# Mutating a minibinder against TsaE

The target is the tRNA threonylcarbamoyladenosine biosynthesis protein TsaE from Verrucomicrobiota.

Target sequence: MDTFISNSVEDTIAAGRALGSSARAGDVVALLGDLGAGKTHFVKGVVAGVRSDVVVTSPTFTLVHEYEGGTLPVYHFDFFRLISPDAVLRLGLDEYLDGAGISLIEWADRFPEVLPRRTRWIRFGICSGTQREIREELGQ

Starting binder sequence: RRRFYLLKIRFFEPNGQRASELIQFYDDEVDEFLDYLRETIEEGRERGSRYIIYAGDDDDDDDAEILRYLLRRL

The two are predicted to dock like this:
């Protein structure tokens, strides 16, 4: 519903921190947008917002990162490399989404059918230089 | 259908924090993944982390088999 204009990596991290500070178990947030649009920096913000010190990365082969040490776990998914939903179904996606933490899903629009209706959809757009648009959309 | 493997790596950091990565790679990416895994383990070792690697799916013998293959080559 709200649109936020980010002028820097720090602004994008601050937006994620705001979400993380109010996160509740079972929250599901889909992060949409092109490479370089700020999705992983937003995840860094969320991890900081739950007061975890774990380093956030986006490595090539990782399907899910589990970040602990904060007020609740952060489950960071990346669907980018998936050809089908089989991998997430085999790993027990519902146990994460209905579990103790907040789930953040990059490239979630590849398989929107596996996500619950409560999922919040946030789009990251590249405006210019370091400027990004962060906008919550109605569901997929 | 392209065959894939699931592995889990759990890291135990010197500060007591834990992190897990659930990993998916296709059977034509095994050599590329082995290079990635060697780098990931070395980076962890440099920061004092310990790790445990598991097969990702208890019901899939292929995950256990690929894990054994990789461990012999680390």
């Amino acid at each position: 519903m709200d649109t936020f204009i980010s002028n820097s990596v720090e602004d994008t991290i601050a937006a994620g921190r705001a979400l993380g500070s109010s996160a509740r178990a079972g929250d599901v947030v889909a992060l949409l947008g092109d490479l370089g649009a700020g999705k992983t920096h937003f995840v860094k913000g969320v991890v900081a917002g739950v007061r975890s010190d774990v380093v956030v990365t986006s490595p090539t082969f990782t399907l899910v990162h589990e970040y602990e040490g904060g007020t609740l776990p952060v489950y960071h998914f990346d669907f980018f490399r998936l050809i089908s939903p089989d991998a997430v179904l085999r790993l027990g996606l519902d146990e994460y989404l209905d579990g103790a933490g907040i789930s953040l899903i990059e490239w979630a629009d590849r398989f929107p059918e596996v996500l619950p209706r409560r999922t919040r959809w946030i789009r990251f757009g590249i405006c210019s230089g370091t400027q990004r648009e962060i906008r919550e959309e109605l569901g997929q | 259908r392209r065959r894939f493997y699931l592995l889990k790596i759990r890291f135990f950091e010197p500060n007591g924090q834990r992190a897990s990565e659930l990993i998916q790679f296709y059977d034509d990416e095994v050599d590329e993944f082995l290079d990635y895994l060697r780098e990931t383990i070395e980076e962890g070792r440099e920061r004092g982390s310990r790790y445990i690697i598991y097969a990702g799916d208890d019901d899939d013998d292929d995950d256990a088999e690929i894990l054994r293959y990789l461990l012999r080559r680390l």

All structures and effects on binding described here are computed predictions, not measurements.

## 1. Mutant E21M

E21M leaves predicted affinity essentially unchanged. On the binder's second strand, Glu21 lies against the target's Thr62 and His65 and hydrogen-bonds to Thr62. Methionine keeps the packing without the bond, which suggests that the bond is dispensable. The starting design remains the best so far.

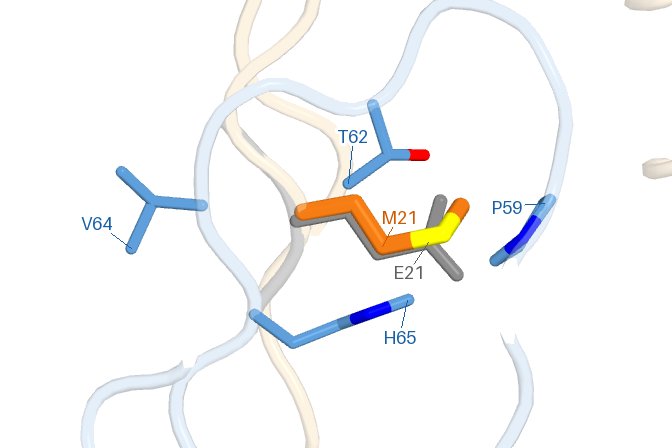
E21M near target Thr62 and His65, with the old side chain gray, the new one orange and target residues blue. These views use one predicted model apiece and draw its polar contacts as dashes; the description keeps to bonds found in a majority of the models.

## 2. Mutant R1I, L6P, A19R, S20Y

Together, these mutations sharply decrease predicted affinity. No reliable binding mode emerges, so only the old contacts can guide us: binder Arg1 forms a salt bridge with target Asp86, Leu6 rests on target Arg90, and Ser20 pairs its backbone with target Glu66. Proline may disrupt the binder's first strand, but its effect cannot be separated from the others.

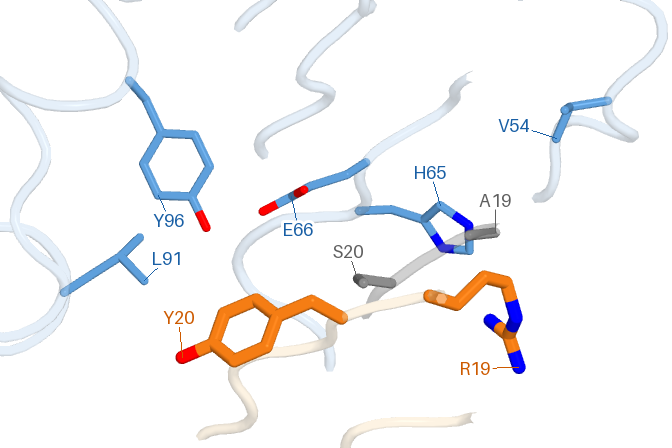
S20Y and A19R with target Val54, His65 and Glu66.

## 3. Mutant L6S, Q17E, E29D, D57G

This combination is predicted to impair binding severely, and the complex cannot be modelled with confidence. Binder Leu6 and Asp57 both contact target Arg90, and their replacements offer neither bulk nor charge. Q17E would also put an acid beside target Asp53, while E29D shortens the binder's reach toward target Arg81. Any of these could contribute.

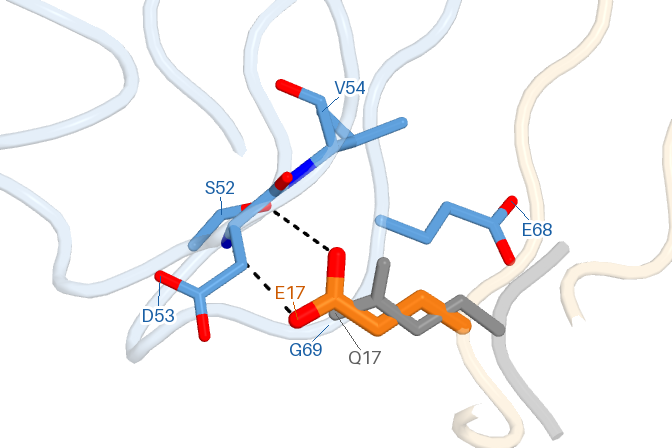
Q17E with target Ser52, Asp53 and Val54.

## 4. Mutant R1Y, L6F, Y26Q, E29K

Predicted affinity falls steeply, leaving no dependable model of the complex. Binder Tyr26 normally lies on target Ile83 and hydrogen-bonds to the backbone of that loop, while binder Glu29 pairs with target Arg81. Losing the ring and reversing the charge plausibly both hurt, though the mutations at positions 1 and 6 confound that reading.

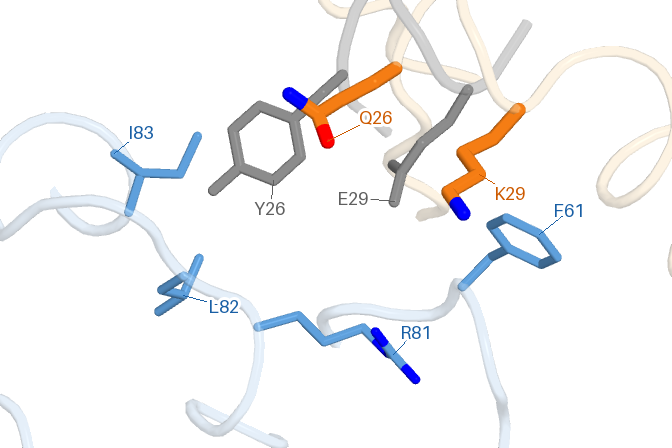
Y26Q and E29K with target Phe61, Arg81 and Ile83.

## 5. Mutant R1N, F25H, Y26A, D57Q

These mutations are predicted to impair binding greatly. The binder's placement becomes uncertain, but the chemistry is suggestive. Neutral amides cannot reproduce the salt bridges to target Asp86 and Arg90, and the rings that cover target Phe61 and Ile83 are respectively made polar and removed.

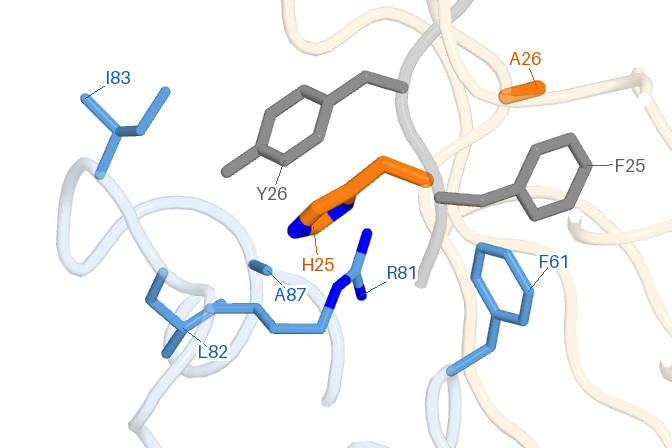
Y26A and F25H, laid onto the earlier design's pose, with target Phe61, Arg81 and Ile83.

## 6. Mutant E21Y, F25I, E29L, D60Y

Predicted affinity decreases with this set. Binder Tyr21 stays on target His65 and finds a hydrogen bond to target Thr57. However, Ile25 and Leu29 no longer pack against target Phe61, and the binder's salt bridges from position 29 to Arg81 and from position 60 to Arg90 disappear. Those losses probably outweigh the gains.

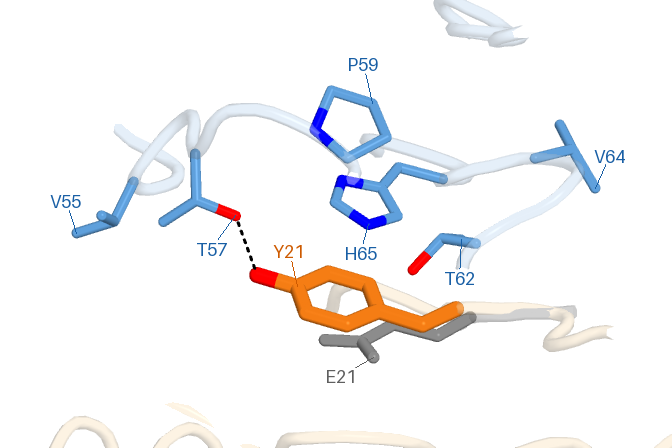
E21Y with target Thr57, Thr62 and His65.

## 7. Mutant L6Y, Q17R, E21H, D57W

This mutant is predicted to impair binding. Some new contacts look attractive: binder Tyr6 reaches target Leu63 and Ala87, Arg17 forms a salt bridge with target Asp53, and His21 keeps the old packing. But Trp57 only grazes target Arg90, where aspartate made a salt bridge, and binder Arg1 and Phe4 leave target Asp86. Weaker contact with this target helix may be the cost.

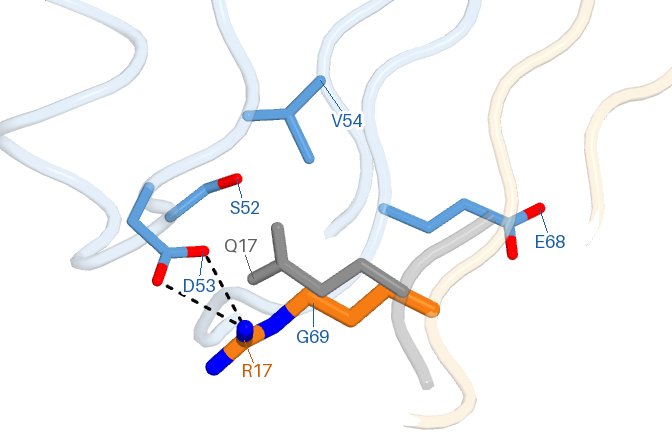
Q17R with target Asp53, Val54 and Gly69.

## 8. Mutant I52R

I52R makes no appreciable difference to predicted affinity. The position is on the binder's third strand, and neither side chain makes lasting contact with the target, which probably explains the tolerance. The starting design is still the best so far.

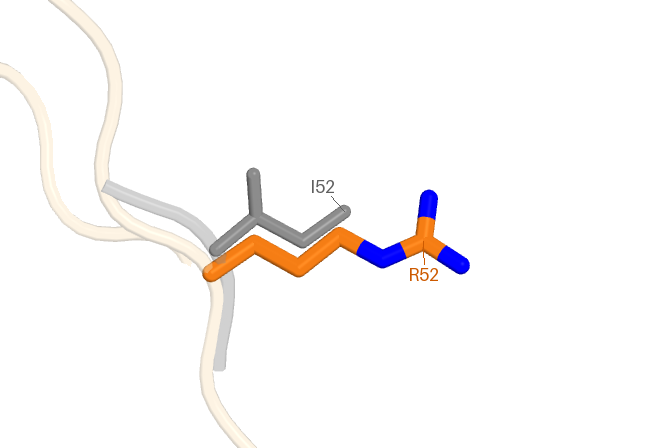
I52R, with no target residue close enough to draw.

## 9. Mutant K8R, Q17F, E21M, F33A

Predicted affinity increases, and all four mutations are carried forward in the new best design so far. Binder Arg8 keeps lysine's salt bridge to target Glu66 and adds a hydrogen bond to target Tyr96. Phe17 spreads beyond the target's Asp53 and Val54 to Ser52 and Gly69, and neighboring binder Arg18 now pairs its backbone with target Glu68.

Binder Met21 lies on target Pro59 and His65, while Ala33 largely gives up contact with target Phe61. Since E21M alone was neutral, the broad ring at 17 and the guanidinium at 8 are plausible sources of the gain, but neither is tested alone.

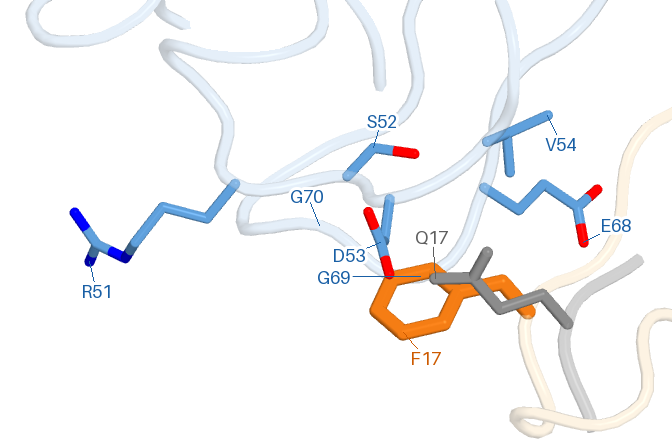
Q17F with target Ser52, Asp53, Val54 and Gly69.

## 10. Mutant Y5D

Y5D is predicted to impair binding, although binder Tyr5 only brushes target Arg90. Aspartate makes no stable contact, and nearby binder Arg1, Arg2 and Phe4 lose their contacts with target Asp86 and Ile83. Aspartate is a poor strand former, so it may unsettle the segment that presents them.

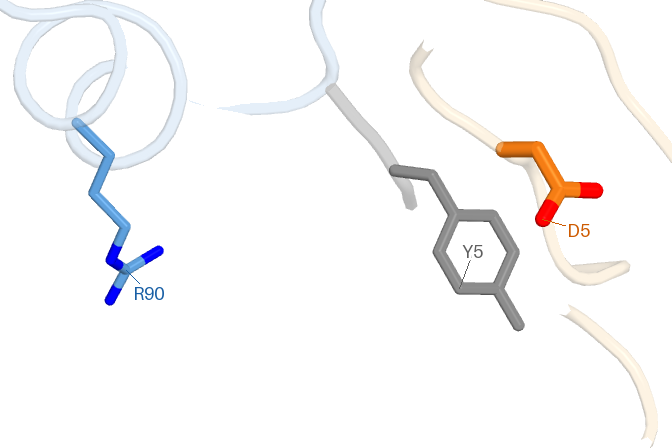
Y5D with target Arg90.

## 11. Mutant I23E

A large decrease in predicted affinity follows from I23E alone. Ile23, on the binder's second strand, packs against target Phe61, whereas glutamate lies against target Thr62 instead. Binder Gln24 also loses a hydrogen bond to target Arg81. A charged side chain seems a poor substitute for a branched, nonpolar one beside this ring.

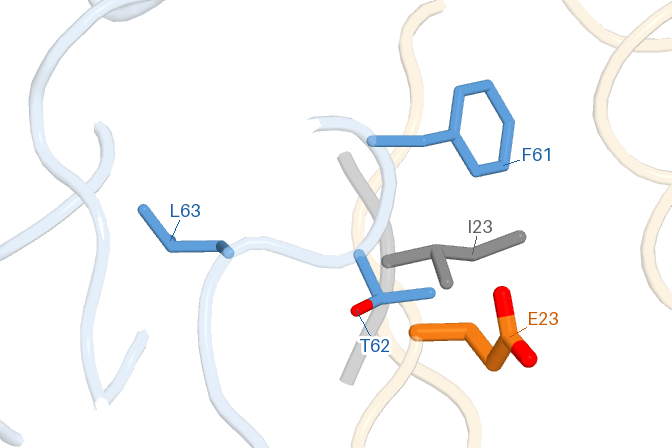
I23E with target Phe61 and Thr62.

## 12. Mutant R8N, M21L, E29D, E32H

Binding is predicted to be much weaker, and no convincing complex forms. Asparagine at binder position 8 lacks the charge and length with which arginine engages target Glu66 and Tyr96. The other mutations alter side chains that rest on target His65 and Phe61, so the cause remains unresolved.

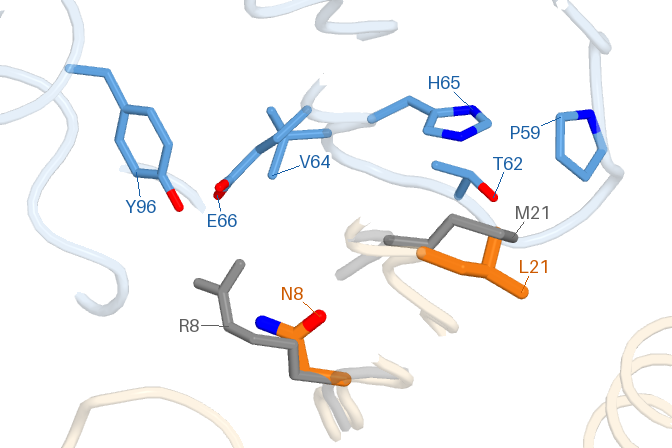
M21L and R8N, laid onto the earlier design's pose, with target His65, Glu66 and Tyr96.

## 13. Mutant F17W, I23V, Y26K, E32R

These mutations decrease predicted affinity. Binder Trp17 covers the same target residues as phenylalanine, and Val23 and Arg32 still touch target Phe61. Lys26, however, loses tyrosine's packing on target Ile83 and its hydrogen bonds to that loop, and the binder's N-terminus loses contact with Ile83 and Asp86. Y26K is the likeliest cause, though it is not isolated.

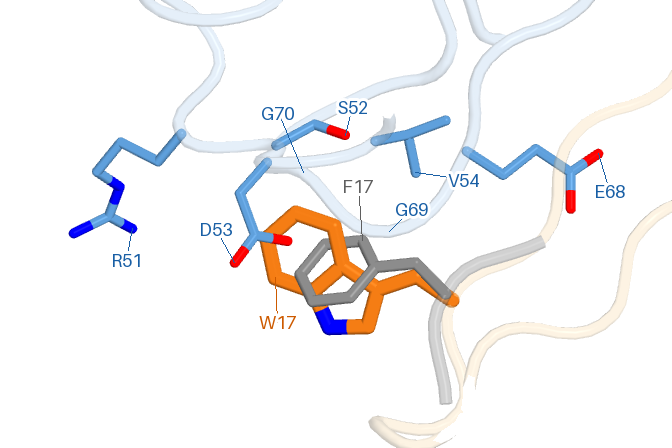
F17W with target Ser52, Asp53, Val54 and Gly69.

## 14. Mutant R8I, Q24E, E29M, D63N

Predicted affinity drops heavily, with no trustworthy arrangement of the two chains. The binder loses the charges that pair with target Glu66, Arg81 and Arg90. Q24E also introduces a charge where glutamine packs against nonpolar target Leu63. How the penalty divides among them is unknown.

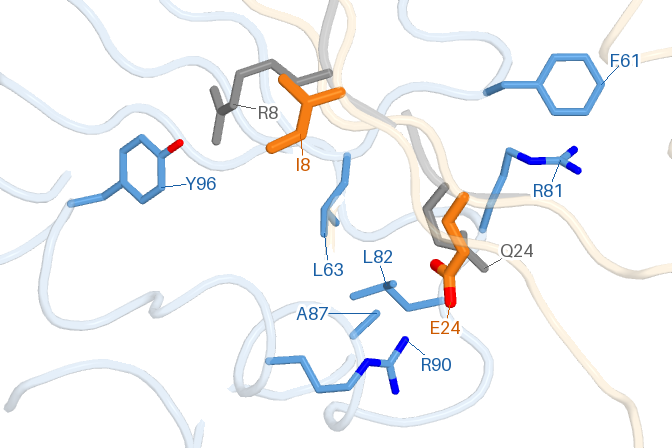
Q24E and R8I with target Leu63, Arg81 and Tyr96.

## 15. Mutant F25Y

F25Y is predicted to impair binding. The binder's ring still sits on target Phe61, although binder Tyr36 loses its packing on target Pro59. The added hydroxyl gains no hydrogen bond to the target and may disturb local packing, but the contacts explain little here.

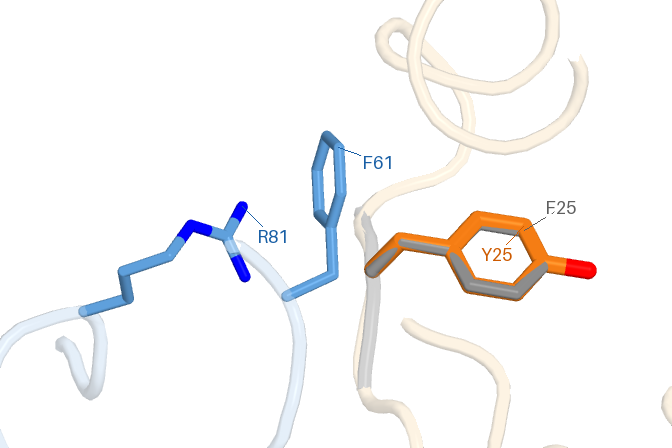
F25Y with target Phe61 and Arg81.

## 16. Mutant A19H

Predicted affinity increases greatly with A19H, making this the best design so far. Ala19, on the binder's second strand, scarcely reaches the target. Histidine packs against target Val54, His65 and Tyr67 and hydrogen-bonds to His65, so a polar ring appears to fill space that the methyl group left empty.

Nearby, binder Arg10 gains a salt bridge to target Glu68, and Asn15 bonds to the backbone of target Asp53. These gains evidently offset the loss of some hydrogen bonding from binder Gln24 and Tyr26 to target Arg81.

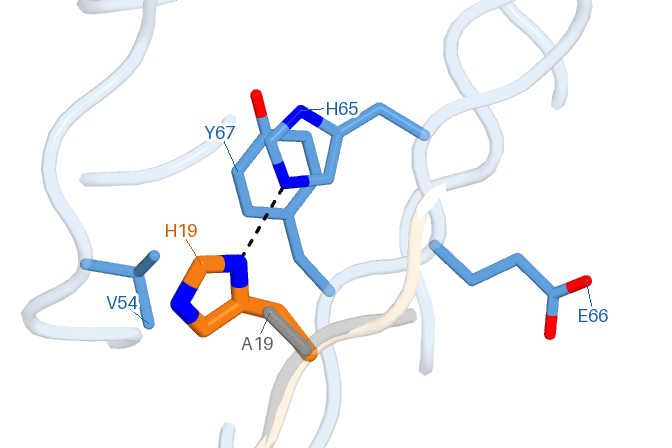
A19H with target Val54, His65 and Tyr67.

## 17. Mutant F4I, F17Q, M21L, D63N

This set is predicted to impair binding. Binder Ile4 loses phenylalanine's packing on the target's Asp86, Ala87 and Arg90, and Asn63 gives up a salt bridge to Arg90. Gln17 hydrogen-bonds to the backbone of target Asp53 but leaves Val54 and Gly69, while Leu21 retains only target His65. The penalty may well be shared.

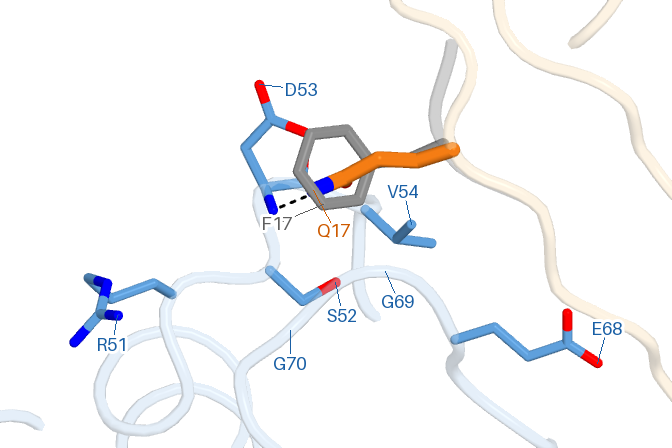
F17Q with target Ser52, Asp53, Val54 and Gly69.

## 18. Mutant R18L

R18L decreases predicted affinity. Binder Leu18 keeps the backbone pairing with target Glu68 and even packs against it, while the distant salt bridge from binder Arg1 to target Asp86 disappears. Removing a positive charge near an acidic residue might matter, but the local contacts show no clear cause.

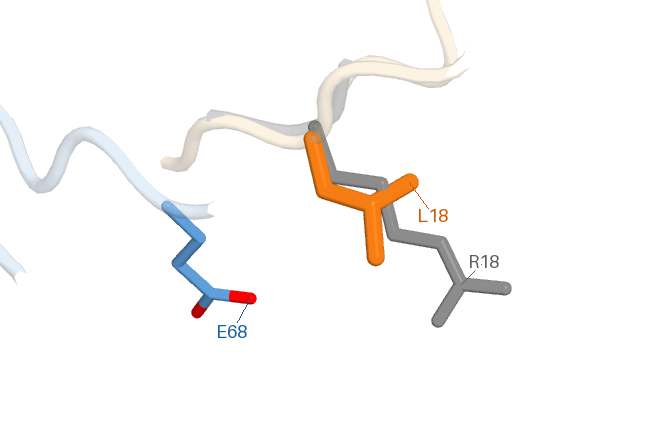
R18L with target Glu68.

## 19. Mutant I23K

I23K is predicted to impair binding severely. Binder Lys23 still touches target Phe61 and Thr62, and adds hydrogen bonds to Thr62 and the Thr60 backbone. Meanwhile, binder Gln24 leaves target Leu63, and binder Tyr36 loses its bond to Thr62. Taken with I23E, this suggests that charge of either sign is costly here, even with new hydrogen bonds.

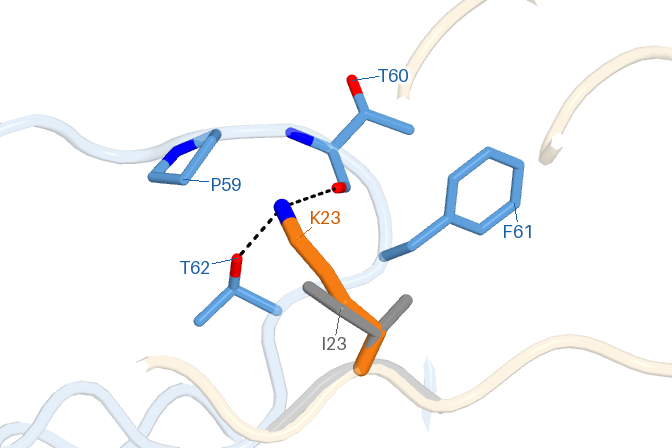
I23K with target Thr60, Phe61 and Thr62.

## The best design and what the target favors

The best design overall is mutant 16, which carries K8R, Q17F, A19H, E21M and F33A. Its interface is modelled confidently, and its predicted affinity is far above that of the starting design.

Final binder sequence: RRRFYLLRIRFFEPNGFRHSMLIQFYDDEVDEALDYLRETIEEGRERGSRYIIYAGDDDDDDDAEILRYLLRRL

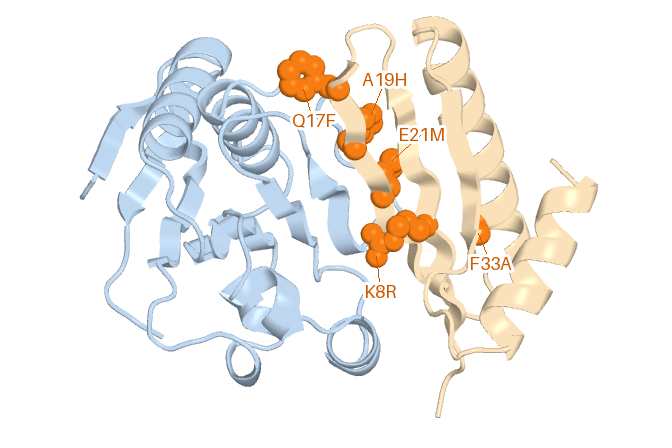
The final complex, with the target pale blue, the binder pale orange and side chains that differ from the start as orange spheres.

The predictions favor a binder strand that pairs with the target's backbone from Phe61 to Glu68, through binder positions 18, 20, 22 and 24. The strongest side-chain evidence supports histidine at 19, against target Val54, His65 and Tyr67, and nonpolar isoleucine at 23, against target Phe61. Phenylalanine is preferred to tyrosine at 25, and Tyr5 and Arg18 are worth keeping, for less obvious reasons.

Combined mutations give more tentative support to aromatic rings at binder position 17 over the target's Ser52–Val54 loop, at 26 on Ile83, and at 4 on the helix bearing Asp86 and Arg90. The favored models also match charges: binder Arg1, Arg8 and Arg10 meet target Asp86, Glu66 and Glu68, binder Glu29 meets Arg81, and binder Asp57, Asp60 and Asp63 gather around Arg90.

Binder positions 21 and 52 tolerate the single substitutions tried. The predictions argue against charge at 23, aspartate at 5, and combinations that strip away the aromatic packing or salt bridges flanking the paired strand.